# Reading a Binder Interface on a Nudix Hydrolase Domain, One Mutant at a Time

## The target and its site

The target is a Nudix hydrolase domain-containing protein; enzymes of this family typically cleave nucleoside diphosphates linked to another group. The sequence may cover only one domain of it.

Target sequence: MREFLKNWSPKVETPSALRQAGALPYALVDGRMAFLLVTSRRSGKWIFPKGAIEPGLTPWDSAANEALEEAGVSGAIEQTPVGSYRASIGNDGVTLVDVDLYPLLVTQQHEHWREDNQRLRHWVTLSEAKRLLADRSLGRLAAQLHARHFEAAK

The site combines several surfaces. Near the start of the chain, target residues Phe4, Leu5, Trp8 and Pro10 offer greasy surface. Strand residues around Glu13 and Val82 to Ser84 offer backbone and polar groups. A helical face around Ala143, Gln144 and Ala147 lies near basic residues Lys130, Arg136 and Arg140, with acidic Glu151 further along.

The binder is an 84-residue minibinder of helices and strands.

Starting binder: DKAEKIRKFFKERLSEELIKKYPNASLYVYIDDDEFGVVFQQLRKGYMYNVQTYPPKDDVLELSEEEVKKLVDLFIKKAKELLK

In the starting model, binder helix 3 covers the target's greasy segment, strand 3 runs along Lys11 to Glu13, and strand 1 meets the helical face. Binder acids Asp32, Asp34 and Glu35 face the basic residues, while Arg7 and Lys11 pair with Glu151.

All of these structures are models, and each verdict on binding is a prediction from scoring the modelled interface, not a measurement. Each mutant is compared with the running best and replaces it only if predicted to bind better.

## The strand face: positions 28, 49 and 48

Swapped into the running best, the Y28H + Y49H change is predicted to impair binding to the target severely. Tyr28, on strand 1, packs against target Gln144 and Arg148; Tyr49, on strand 3, packs against target Thr14 and Pro15. Neither histidine settles into a pose reliable enough to read. Histidine's smaller, more polar ring may fill these places less well, but the pair cannot show which loss matters more.

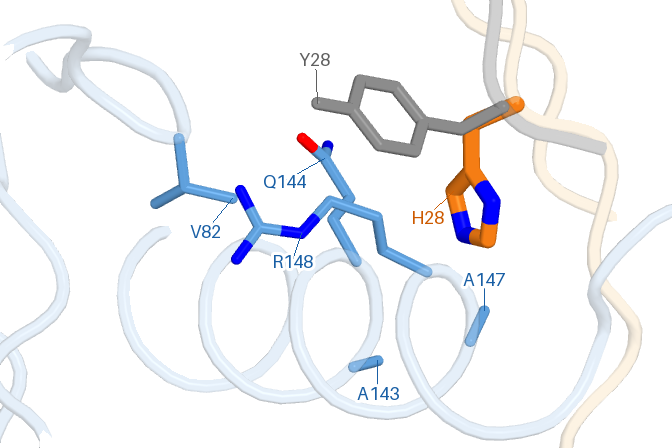
Y28H near target residues Val82, Ala143, Gln144, Ala147 and Arg148, with the old side chain in gray, the new one in orange and the target in blue. In every panel, a dashed line is a polar contact in that particular model; some don't hold up in repeat predictions, and the text doesn't count them.

M48I appears to have no real effect on predicted binding to the target. Met48, on strand 3, only grazes target residues such as Pro81 and Gly83, whereas Ile48 packs on those two. Binder Asp34 also gains a salt bridge with target Arg136. One greasy side chain replaces another of similar size, which may be why so little changes.

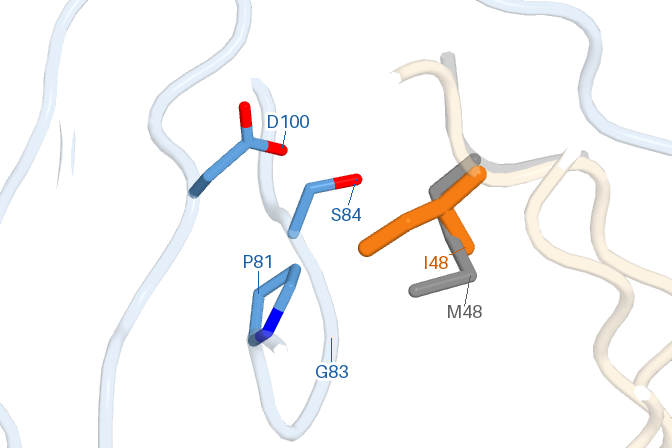
M48I beside target residues Pro81, Gly83, Ser84 and Asp100.

## Helix 3 and the first strand: positions 71 and 30

In the model, L71A renders the binder no more or less sticky toward the target, by prediction. Leu71, on helix 3, packs on target Leu5 and Trp8. Ala71 loses Leu5 but keeps Trp8, and its backbone hydrogen-bonds to Trp8. Binder Phe10 now packs on Trp8 too, while Leu74 lets go of target Pro10. The new contacts may offset the smaller side chain.

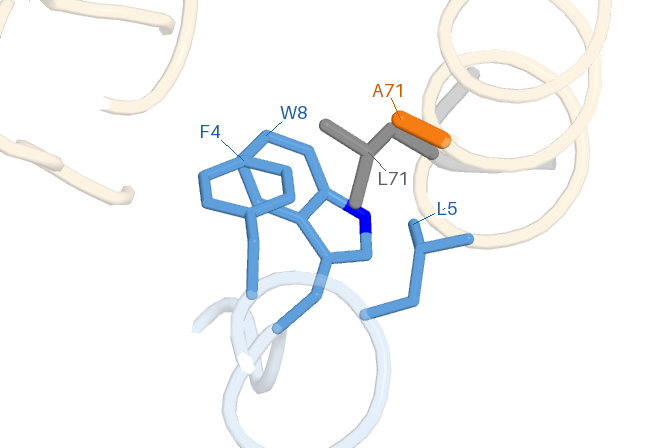
L71A near target residues Phe4, Leu5 and Trp8.

For the Y30F mutant, the interface with the target is predicted to bind no differently. Tyr30, on strand 1, packs on target Ala143, Gln144 and Ala147, and Phe30 keeps all three contacts. Nearby, binder Gln41 gains a hydrogen bond to Gln144 as Val39 loses its packing there. The aromatic ring seems to do most of the work here, since the mutation removes only a hydroxyl.

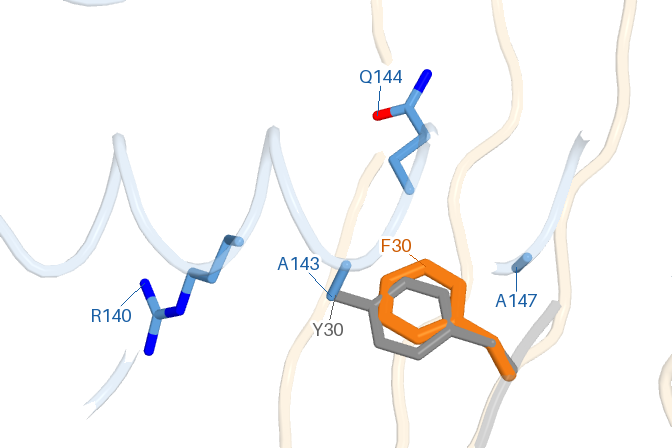
Y30F against target residues Arg140, Ala143, Gln144 and Ala147.

## Helix 1 and the neighboring strands: positions 7, 39, 47 and 49

Swapped into the running best, the R7L + V39I change is predicted to impair binding to the target. Arg7, on helix 1, forms a salt bridge with target Glu151; Leu7 has no steady contact. On strand 2, Ile39 keeps Val39's packing on target Gln144. Tyr28 picks up target Ala143 and Ala147 but drops Arg148, while Tyr30 loses both alanines. An uncharged leucine cannot pair with Glu151, a plausible cause, though the two mutations are not separated.

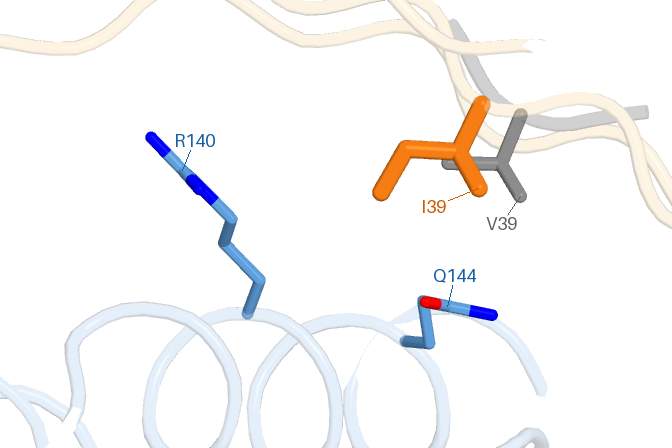
V39I near target residues Arg140 and Gln144.

Y47N + Y49A appears to impair predicted binding to the target. Both positions lie on strand 3. Tyr47 packs on target Pro15 and Arg19; Asn47 still packs on Pro15 and hydrogen-bonds to Arg19. Tyr49 packs on Thr14 and Pro15, but Ala49 merely grazes Glu13. Binder Val51 also loses target Val12, and Leu74 loses Pro10. The loss of two aromatic rings probably costs packing, in shares that remain unknown.

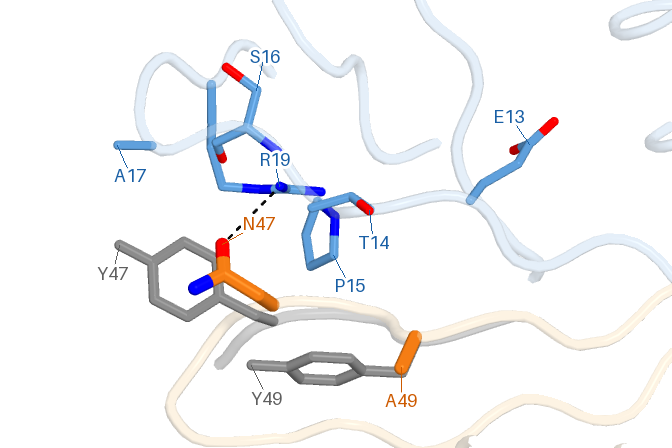
Y47N and Y49A near target residues Glu13, Thr14, Pro15, Ser16, Ala17 and Arg19.

## Helix 3 again, then helix 1 with strand 3: positions 71, 7 and 48

In the model, L71M renders the binder stickier toward the target, by prediction. Where Leu71 packs on target Leu5 and Trp8, Met71 reaches Phe4 as well, and binder Val51 gains packing on target Pro10. Methionine's longer, flexible side chain plausibly suits this greasy surface. L71M is carried forward in the new running best.

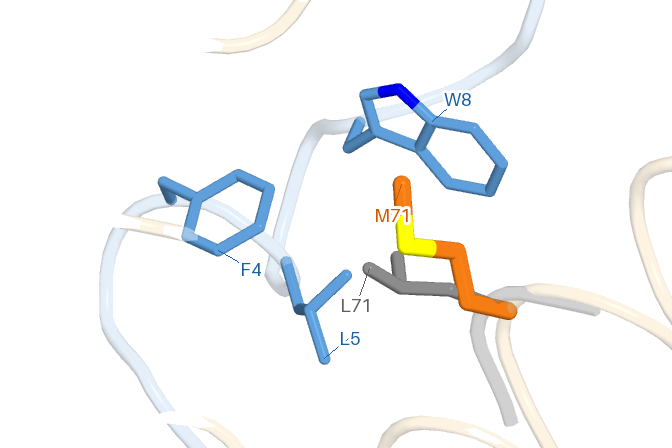
L71M near target residues Phe4, Leu5 and Trp8.

For the R7Q + M48W mutant, the interface with the target is predicted to bind far worse. Arg7's salt bridge with target Glu151 shrinks to a glancing contact from Gln7. Trp48 keeps Met48's packing on target Pro81 and adds a hydrogen bond to Asp100. On strand 1, Tyr28 exchanges target Arg148 for Ala147 and the backbone of Ala143, while Tyr30 loses Ala143 and Gln144. The missing charge at position 7 may contribute, but tryptophan's bulk cannot be ruled out.

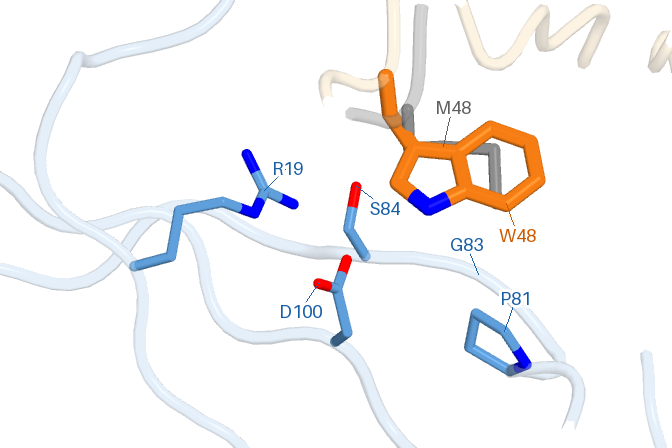
M48W near target residues Arg19, Pro81, Gly83, Ser84 and Asp100.

## The strand 3 pairing and the helix 1 core: positions 50, 9 and 48

Swapped into the running best, the N50Y change is predicted to impair binding to the target. Asn50, on strand 3, pairs backbone to backbone with target Glu13. Tyr50 keeps that pairing and packs on Glu13 and Ser84. Meanwhile Tyr30 loses target Gln144 and Ala147, and Asp32 loses its packing on Lys130. The bulky ring gains contacts locally, perhaps at the expense of the rest of the interface.

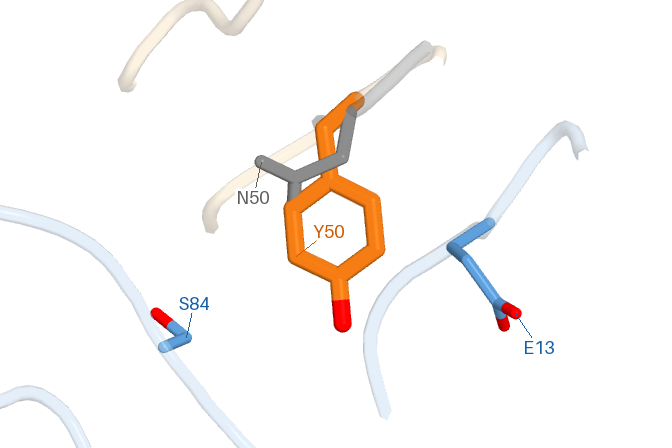
N50Y beside target residues Glu13 and Ser84.

F9Y appears to have no effect on predicted binding to the target. Position 9, on helix 1, has no steady target contact with either side chain. An added hydroxyl with no target partner would be expected to matter little.

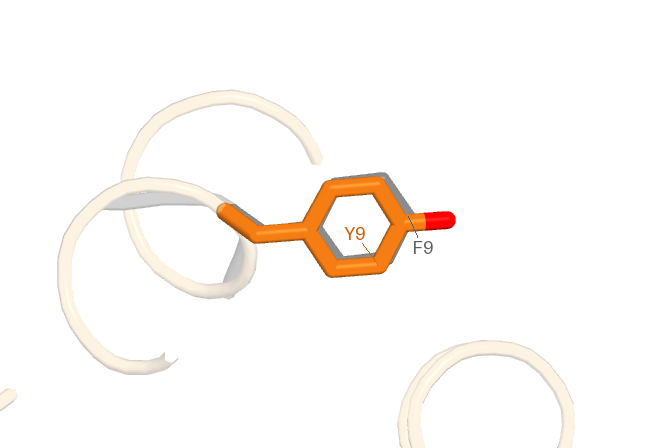
F9Y on helix 1, with no target residue close enough to be drawn.

In the model, M48I + N50K renders the binder stickier toward the target, by prediction. Ile48 packs on target Gly83 as well as Met48's partner, Pro81. Lys50 keeps Asn50's backbone pairing with Glu13, and its side chain adds packing and a salt bridge with Glu13 plus a hydrogen bond to the backbone of Ser84. Tyr30 loses its packing on Gln144. The new opposite-charge pair is a likely contributor, especially as M48I alone is neutral in the starting design, but N50K is not tested alone. Both mutations join L71M in the running best.

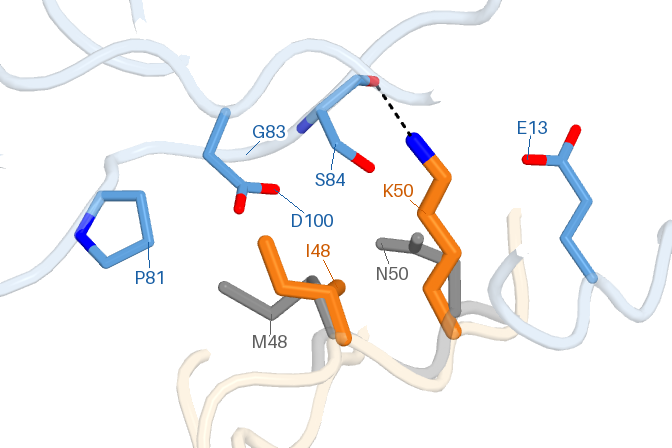
M48I and N50K near target residues Glu13, Pro81, Gly83, Ser84 and Asp100.

## Strand 3 and the acidic loop: positions 50, 54, 35 and 74

For the K50T + Y54F mutant, the interface with the target is predicted to bind worse. Thr50 keeps only the backbone pairing with target Glu13, giving up Lys50's salt bridge, packing and bond to Ser84. In the loop after strand 3, Phe54 still packs on target Arg140 but loses Tyr54's hydrogen bond to Gln144. Farther away, Tyr28 loses Val82 and Glu35 loses Lys130, while Glu67 gains packing on Arg2. Both swaps remove polar partners, so either may weaken the interface.

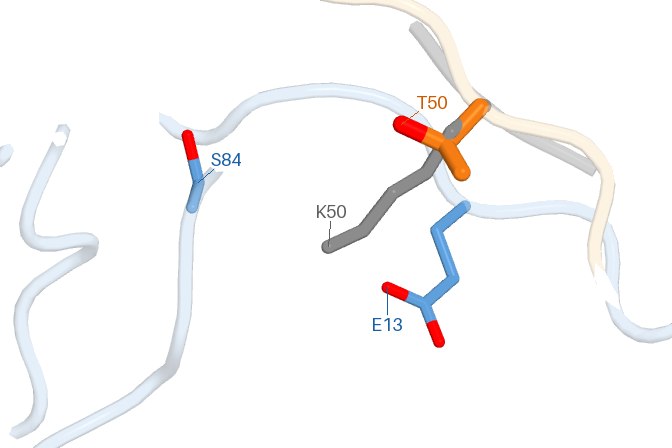
K50T beside target residues Glu13 and Ser84.

Swapped into the running best, the E35P + L74I change is predicted to impair binding to the target. Glu35, in a loop, forms salt bridges with target Lys130, Arg136 and Arg140; Pro35 only grazes Arg136. On helix 3, Ile74 keeps Leu74's packing on target Trp8 but not on Pro10. Binder Asp33 gains a salt bridge with Lys130 as Asp32 loses its own, and Tyr28 loses its bond to the backbone of Val82. Removing a negative charge from a basic patch is a likely cost, though L74I may add to it.

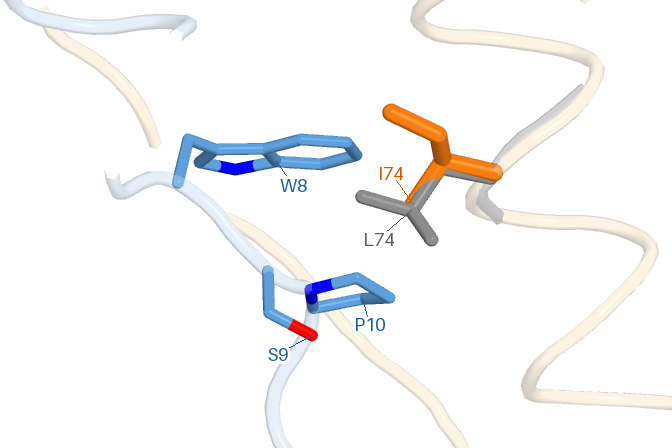
L74I near target residues Trp8, Ser9 and Pro10.

## The edge of strand 1 and the loop before helix 3: positions 26, 63, 30 and 82

S26I + L63Y appears to improve predicted binding to the target. Ser26, on strand 1, has no steady target contact, and Ile26 just grazes Thr80 and Pro81. In the loop before helix 3, Leu63 packs on target Arg2 and Phe4, while Tyr63 packs on Arg2 and Leu5. Tyr30 gains packing and a hydrogen bond with target Gln144, and Lys78 gains Val12; Tyr28 loses Arg148 and Asp59 loses Phe4. Tyrosine's larger ring may help at position 63, but the pair leaves credit unassigned. Both mutations enter the running best.

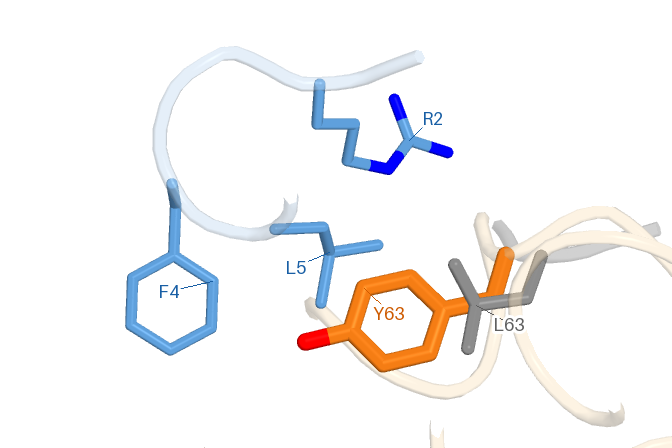
L63Y near target residues Arg2, Phe4 and Leu5.

In the model, Y30D + L82I renders the binder less sticky toward the target, by prediction. Tyr30 packs on target Ala143, Gln144 and Ala147 and hydrogen-bonds to Gln144. Asp30 gives all that up for a salt bridge with Lys154. On helix 3, Ile82 keeps Leu82's packing on target Val12. Tyr28 gains Ala147 but loses the Val82 backbone, and contacts from Asp32 and Asp34 to Lys130 thin out. A small charged side chain is probably a poor substitute for an aromatic ring beside two alanines.

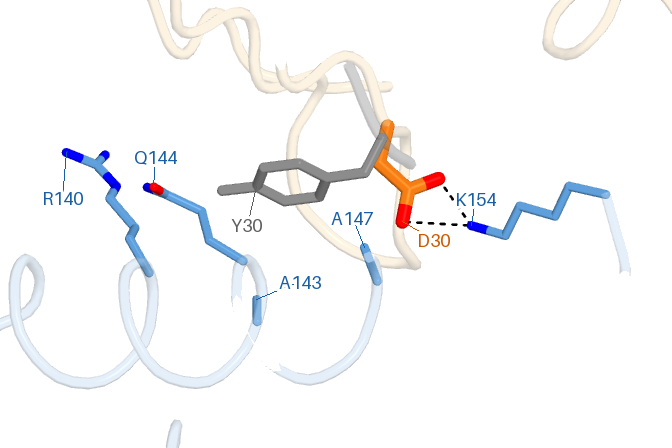
Y30D near target residues Arg140, Ala143, Gln144, Ala147 and Lys154.

## Strand 3 with the loop and helix 1: positions 50, 63, 49, 11 and 48

For the K50T + Y63L mutant, the interface with the target is predicted to bind far worse. Thr50 again keeps only the backbone pairing with target Glu13. Leu63 trades Tyr63's contact with Leu5 for one with Phe4, which Asp59 also regains. On strand 1, Tyr28 loses the Val82 backbone, and Tyr30 loses Ala143 and its hydrogen bond to Gln144. Losing the charge opposite Glu13 probably hurts, but the share due to position 63 is unresolved.

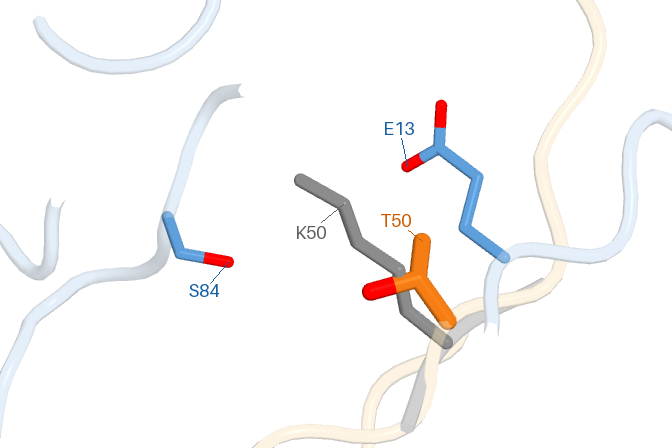
K50T beside target residues Glu13 and Ser84, in the background that carries Tyr63.

Swapped into the running best, the Y49W + Y63F change is predicted to impair binding to the target. Trp49 keeps Tyr49's packing on target Thr14 and Pro15. Phe63 packs on Phe4 instead of Arg2 and Leu5, and Tyr30 loses its hydrogen bond to Gln144. All the side chains involved are aromatic, and these modest shifts do not clearly explain the result.

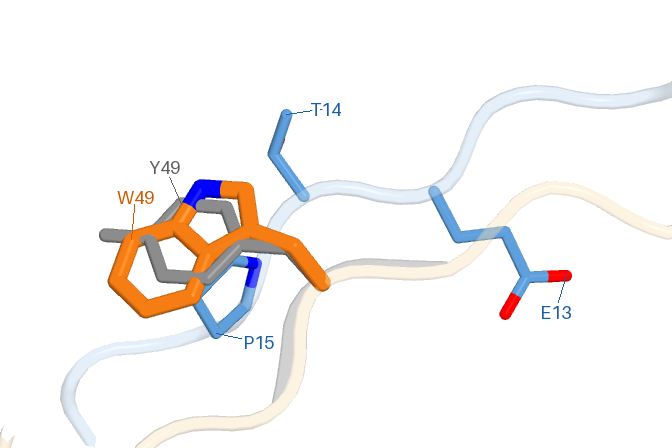
Y49W near target residues Glu13, Thr14 and Pro15.

K11Y + I48L appears to impair predicted binding to the target. Lys11, on helix 1, packs on and forms a salt bridge with target Glu151; Tyr11 has no steady contact. Leu48 keeps Ile48's packing on Pro81 and Gly83 and adds Ser84. Tyr30 loses its hydrogen bond to Gln144, and Lys78 loses Val12. The lost positive charge is the likelier cause, since position 48 keeps its contacts, but the pair does not prove it.

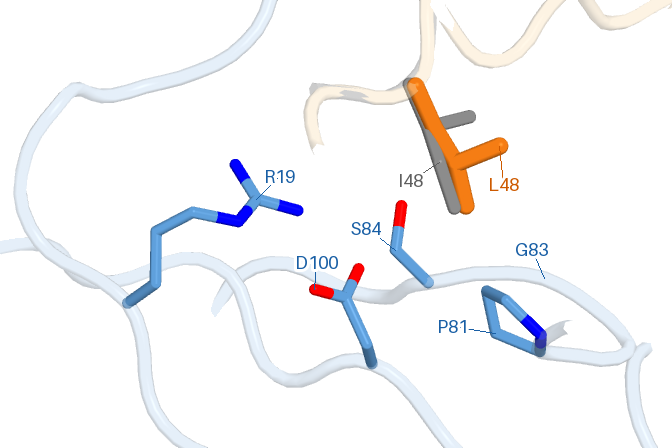
I48L near target residues Arg19, Pro81, Gly83, Ser84 and Asp100.

## The overall best design

The overall best is the starting binder with S26I, M48I, N50K, L63Y and L71M. It is predicted to bind far better than the start, through a confidently modelled interface.

Final binder: DKAEKIRKFFKERLSEELIKKYPNAILYVYIDDDEFGVVFQQLRKGYIYKVQTYPPKDDVLEYSEEEVKKMVDLFIKKAKELLK

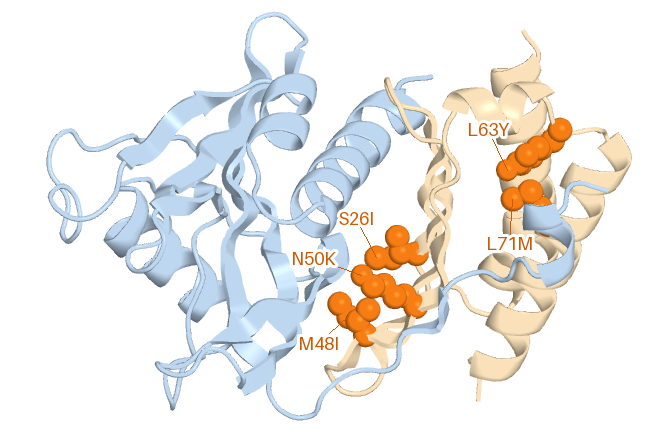
The whole final complex, with the target in pale blue, the binder in pale orange and the side chains that differ from the start as orange spheres.

## What this target wants from a binder

The predictions favor matching charge to charge at the rim. Arg7 and Lys11 both face target Glu151, and every mutant that removes either positive charge is predicted to be worse, though always alongside a second mutation. Glu35 faces three basic target residues, and its one replacement, proline, also falls in a weaker pair.

At position 50, the predictions favor lysine, which can pair with target Glu13. Tyrosine is predicted to be worse than asparagine on its own, and both pairs that put threonine in lysine's place also lose.

On strand 1, position 30 favors an aromatic ring against target Ala143, Gln144 and Ala147. Phenylalanine matches tyrosine in the starting design, while aspartate appears in a losing pair. Tyrosines at 28 and 49 look worth keeping, although their replacements are tested only in combination.

Helix 3 needs greasy side chains over target Leu5, Trp8 and Pro10. Position 71 gives the cleanest lesson: methionine is predicted to beat leucine, while alanine merely equals it. Position 63 favors tyrosine, with less certainty, because each test there includes another mutation.

Position 48 tolerates methionine or isoleucine; tryptophan and leucine appear only in losing pairs, so their own effects stay open. Position 9 makes no steady target contact, and its one mutation changes nothing noticeable.

What to avoid, on these predictions, is stripping charge from residues that face an opposite charge, or trading a well-packed aromatic ring for a small or polar side chain. A new local contact is no guarantee either: Tyr50 gains some and is still predicted to bind worse.